# Editing a minibinder against an SMI1/KNR4 family protein

A phenylalanine in a loop of the target, a bacterial SMI1/KNR4 family protein, is the landmark of this site. The first and third helices of a 71-residue minibinder started out gathered around its ring. All complexes described here were modeled, so both structures and binding outcomes are predictions, not measurements.

Target sequence: MAQMSETIKGLDSLDSLLDTLRMLKKFQDDLYCNPPATEAQINQLLNVWGSIPPGSLPRDYLDLLRYANGIQINNVILNSIDELLHCSLEQDDFLQLGHEGNLDSIVFHLPSAEYRVVNFFDLRETFESFGYLKDLIAYLLREQGIMS

Starting binder: SRGTRERAKLLAVIKELTIEAYEEYGADEEDELMDVVTELLREKGYEVDEDVLDDVLAVVRYFLRYRARRQ

The predicted pose of the binder on its target:
């Protein structure tokens, strides 16, 4: 079953994701978006992250925060800036971005620059991995029955 | 959505208390973990009603499945 995702790679894929979220908000009662992060909030976050090694969160995550500073998709929570946690475990380095309704955690693995769905008690036990935010969000929408 | 975010914060607290119950108090079975975690929650000022008990049970069961896979 082929999708049009290949043509989307030649376009700004974050813009396509944001358009999808805007359209879904019109028809989906269980998708809630907080107000956008202000530039002051983004700058404060970047100042805190200035101590994090190169390979910090990619721009598509910061742009998501500028669209909505925290998102709820049914029982899935993507954290607001004030809820982000940094977790450093020897050679692994994670930002905790949220959680799934079945208690799985959503993280960004800094060394590999990957979004991951991981075990609630063990961030090293990976269930799903995504190189791009759009793919993580599509996965979450699909798991919540909002997309096929 | 406010209730879901408050529940998420509670689940994070329960996660930390479950680890503490296991590591510091030696609770390693469901009933023991439930007892210790609920007492630790009360010590932190949380009211432990039926909904909170359901959440504690969910996290404790998740923890025990995780520990069983690691043995």

That landmark is the target's Phe121, which forms a hydrophobic patch with Phe120 and Leu103. Every edit was made on the binder, and each variant was compared with the working design, meaning the best one so far.

## Leu11Glu

Leu11, in the binder's first helix, rested against the target's Leu103. Glutamate here was predicted to impair binding. The variant had no reliable pose, plausibly because a charge is costly to bury against leucine.

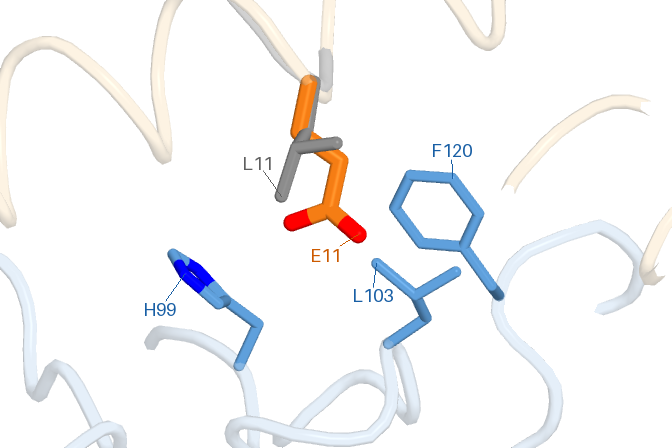
Leu11Glu near target His99, Leu103 and Phe120, with the old side chain gray, the new one orange and target residues blue. The close-ups each come from a single predicted structure, whose polar contacts are dashed; only those that persist from model to model count as bonds in the text.

## Lys15Met + Phe63Tyr

Lys15, in the first helix, lay along target Phe120 and Phe121 and hydrogen-bonded to the Phe120 backbone, while Phe63, in the third, touched Phe121. The pair underperformed in silico. Its placement was uncertain; methionine cannot donate lysine's hydrogen bond, but tyrosine's added hydroxyl may also have mattered.

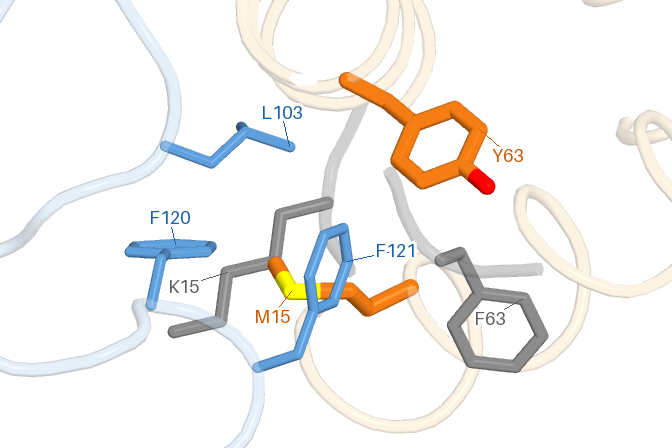
Lys15Met + Phe63Tyr with target Leu103, Phe120 and Phe121.

## Tyr62Asp

From the third helix, Tyr62 contacted target Leu103, Asn119, Phe120 and Phe121, and hydrogen-bonded to Asp104 and the Phe120 backbone. Predicted affinity fell with aspartate. No trustworthy complex emerged, perhaps because a short acid leaves the ring's space empty and repels Asp104.

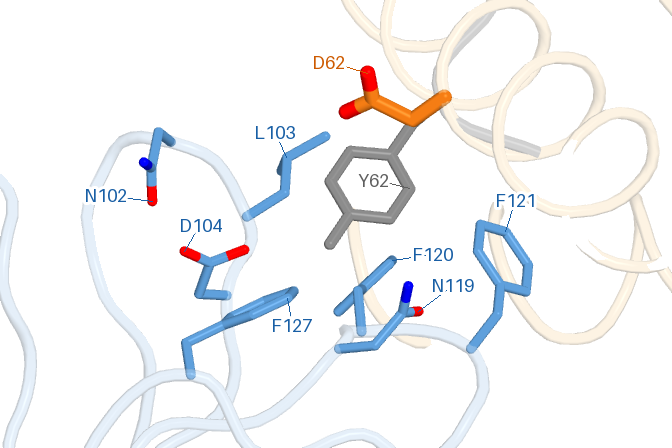
Tyr62Asp among target Leu103, Asp104, Phe120 and Phe121.

## Lys9Tyr + Tyr62His

This variant changed the same tyrosine along with Lys9, a first-helix residue with no steady target contact. It was inferior by the score and could not be placed reliably. Histidine may be too short to reach tyrosine's partners, though its effect was not isolated.

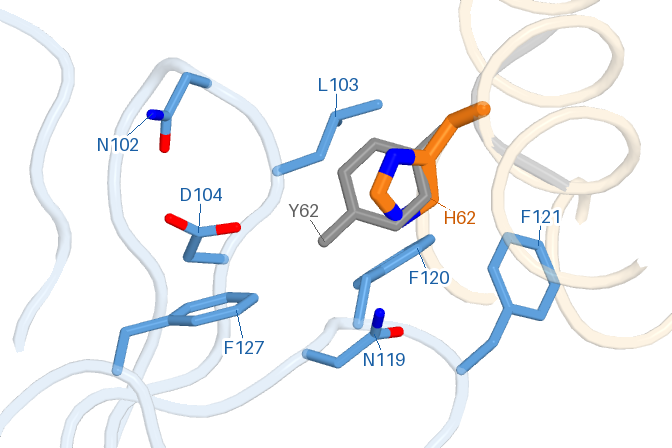
Tyr62His beside target Leu103, Asp104, Asn119 and Phe120.

## Lys15Tyr

Lys15, the binder's link to the target's Phe120 backbone, was next replaced alone. Tyrosine was predicted to be harmful, and its contacts remained uncertain. A rigid ring probably cannot copy the way lysine lies along the phenylalanines while its tip reaches the backbone.

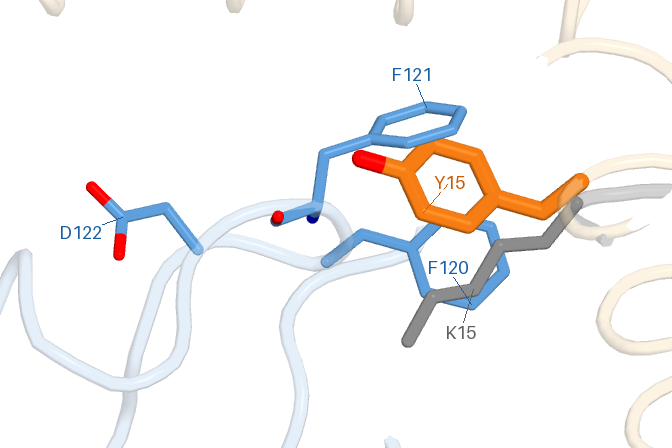
Lys15Tyr with target Phe120, Phe121 and Asp122.

## Leu11Phe + Lys15Glu

Leu11 and Lys15 together covered target Leu103, Phe120 and Phe121. With both replaced, predicted affinity dropped and no dependable pose was found. Extra bulk at position 11 could have been responsible, as could an acid facing a backbone carbonyl from position 15.

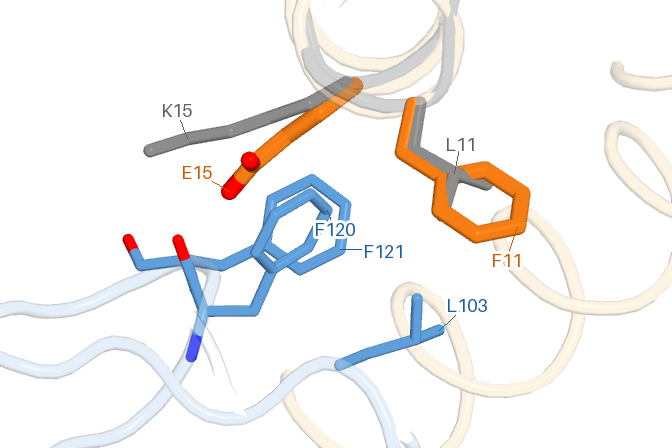
Leu11Phe + Lys15Glu near target Leu103, Phe120 and Phe121.

## Arg5Phe + Leu11Ala

Arg5, in the binder's N-terminal loop, only grazed target Ser80 and Glu83, whereas Leu11 sat on Leu103. The variant underperformed in silico, with no clear binding geometry. Alanine probably gave up hydrophobic contact, although losing a positive charge near Glu83 might have contributed.

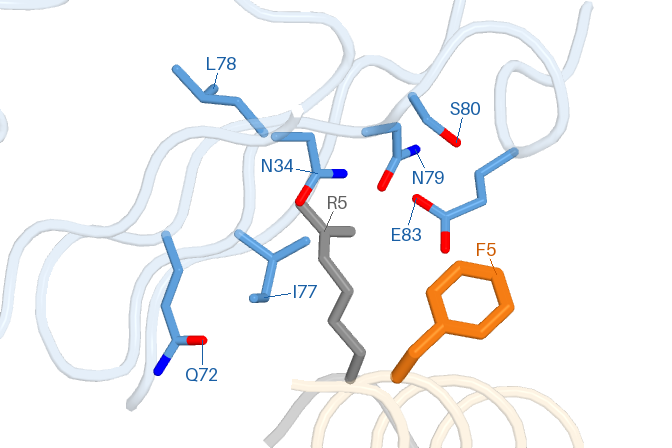
Arg5Phe with target Gln72, Ile77, Ser80 and Glu83.

## Tyr66Trp

Tyr66, in the third helix, leaned on target Asn119, Phe121 and Asp122. With tryptophan, predicted affinity rose sharply, and this variant replaced the starting binder as the working design.

Trp66 touched the same residues, so its larger ring may simply have covered them better. Elsewhere, binder Thr18 met Phe121 and the Ser1 backbone hydrogen-bonded to target Gln72, while binder Arg70 lost its salt bridge to Glu125.

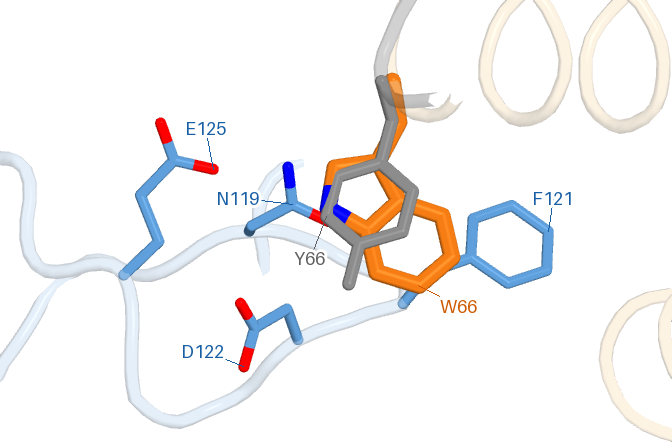
Tyr66Trp against target Asn119, Phe121, Asp122 and Glu125.

## Lys15Ser + Arg70His

Lys15 still held the target's phenylalanine pair, while Arg70, at the end of the third helix, now only brushed Asp122. These edits were predicted to impair binding severely. No pose was convincing, and serine's short reach is the likelier cause, since replacing Lys15 alone had also hurt.

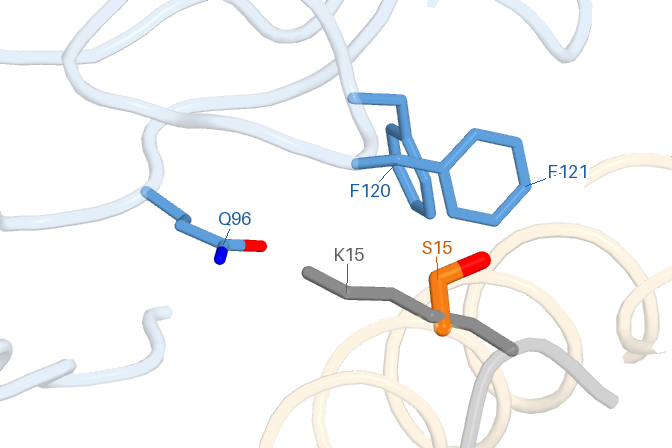
Lys15Ser with target Gln96, Phe120 and Phe121.

## Tyr62Ala + Trp66Phe

Both binder rings lay against target Asn119 and Phe121, with Tyr62 also bonded to Asp104. The variant was far inferior by the score and lacked a credible pose. Shrinking both side chains presumably removed much of the packing, but the loss cannot be divided between them.

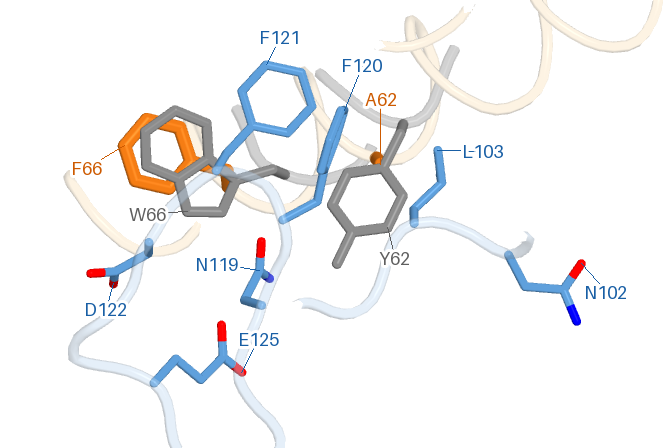
Tyr62Ala + Trp66Phe near target Leu103, Asn119, Phe120, Phe121 and Asp122.

## Glu39Arg + Asp55Val

Neither Glu39, in the second helix, nor Asp55, in the third, touched the target consistently. The variant outperformed the working design in silico, and both edits were carried forward.

The new side chains made no steady target contact either. Binder Arg5 gained a salt bridge to target Asp82 and a backbone hydrogen bond to Glu83, while Ser1 and Thr4 let go of target Gln72. These contacts do not clearly explain the gain; a less negative binder might suit this acidic site.

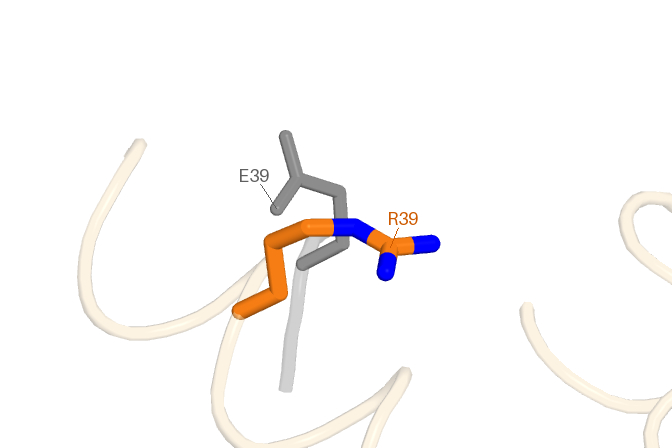
Glu39Arg, with no target residue close enough to be drawn.

## Arg7Lys + Val59Asn

Arg7, in the N-terminal loop, touched target Ile77, and Val59, in the third helix, nestled against Leu103, Phe120 and Phe121. Predicted affinity fell steeply. The complex was left ill-defined, possibly because a polar amide suits that hydrophobic patch poorly, though Arg7Lys was not tested separately.

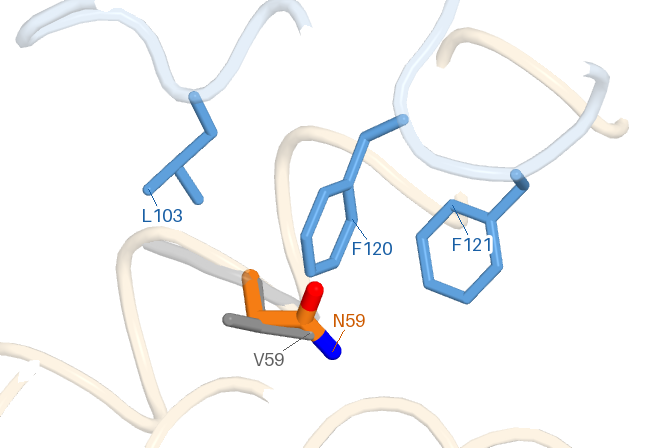
Val59Asn facing target Leu103, Phe120 and Phe121.

## Leu11Ile

In the working design, Leu11 touched target His99 and Leu103. Its isomer was predicted to be harmful. Ile11 kept His99 but traded Leu103 for Phe120, and binder Thr18 lost contact with Phe121. Together with the earlier variants, this suggests that leucine's shape mattered as well as its hydrophobicity.

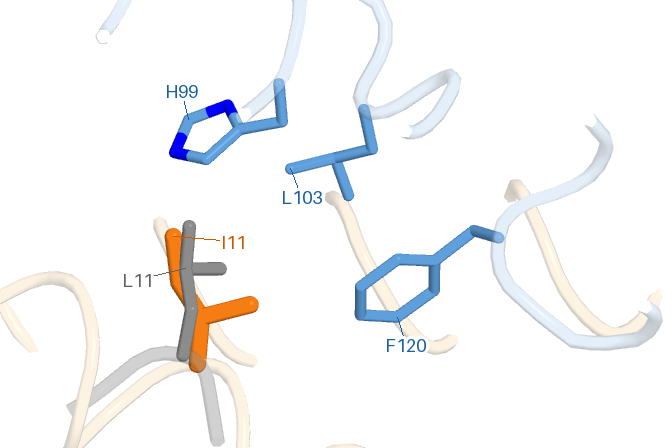
Leu11Ile with target His99, Leu103 and Phe120.

## Tyr62Phe

This edit removed only the hydroxyl of Tyr62, the residue that hydrogen-bonded to target Asp104 and the Phe120 backbone. The variant underperformed badly in silico and had no reliable placement. Since the ring remained, the hydrogen bonding was probably important, which fits every other replacement tried here.

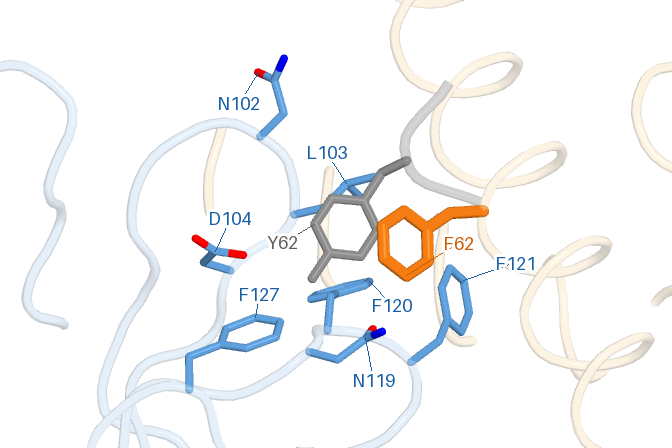
Tyr62Phe among target Leu103, Asp104, Phe120 and Phe121.

## Arg69Phe

Arg69, late in the third helix, formed a salt bridge with target Glu125. Phenylalanine was predicted to be very harmful. Its contacts could not be established, but losing the charge pairing is a reasonable explanation.

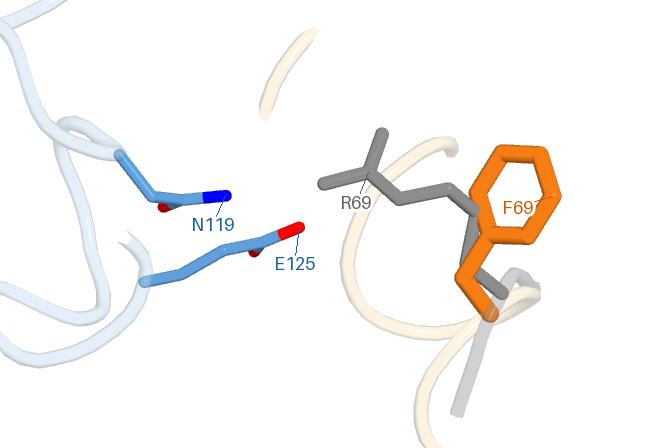
Arg69Phe beside target Asn119 and Glu125.

## Thr4Val + Ala8Ser

Thr4, in the N-terminal loop, touched target Ile77, and Ala8, in the first helix, touched Glu83. The pair was predicted to improve binding, and the variant became the working design.

Val4 settled among target Tyr32, Asn34, Gly70, Ile71, Gln72 and Ile77, with a backbone hydrogen bond to Asn34. Ser8 stayed against Glu83, bonded to it through the backbone, and also hydrogen-bonded to Asn79. A nonpolar valine may fit that niche better, and serine adds a hydroxyl beside polar partners, but neither edit can take sole credit.

Nearby, binder Arg2 reached target Tyr32, and Arg5 exchanged Asp82 and Glu83 for a backbone hydrogen bond to Gln72. Binder Glu6 came close to target Glu83, a possible source of repulsion.

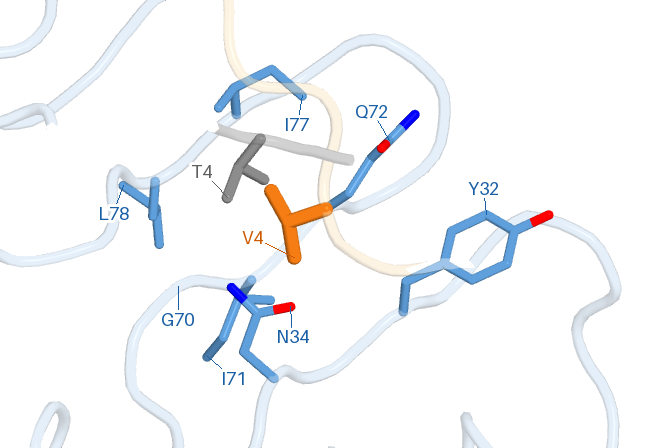
Thr4Val with target Tyr32, Asn34, Gly70, Ile71, Gln72 and Ile77.

## The final design and what this target wants

The best design carried Thr4Val + Ala8Ser + Glu39Arg + Asp55Val + Tyr66Trp. It was far superior to the start by the score, and its interface was modeled with confidence.

Final binder: SRGVRERSKLLAVIKELTIEAYEEYGADEEDELMDVVTRLLREKGYEVDEDVLDVVLAVVRYFLRWRARRQ

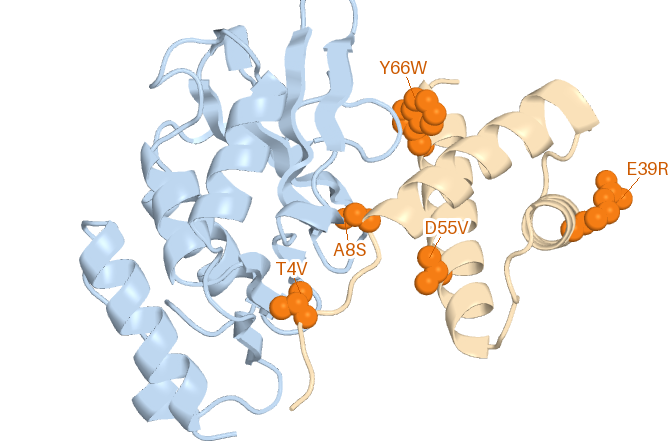
The whole final complex, with the target pale blue, the binder pale orange and side chains that differ from the start as orange spheres.

The predictions favor a binder that encloses the target's Leu103, Phe120 and Phe121 with well-fitted nonpolar groups: leucine at 11, valine at 59 and especially tryptophan at 66, supported by Thr18, Ile19 and Phe63. They also favor specific polar anchors, with binder Tyr62 bonding to Asp104, both Tyr62 and Lys15 reaching the Phe120 backbone, and Arg69 pairing with Glu125. Val4 with Ser8, and Arg39 with Val55, are supported only as pairs.

The same predictions argue against charge or altered shape at position 11, and against giving up the lysine at 15, the hydroxyl at 62 or the positive charge at 69. A polar side chain at 59 is probably also best avoided.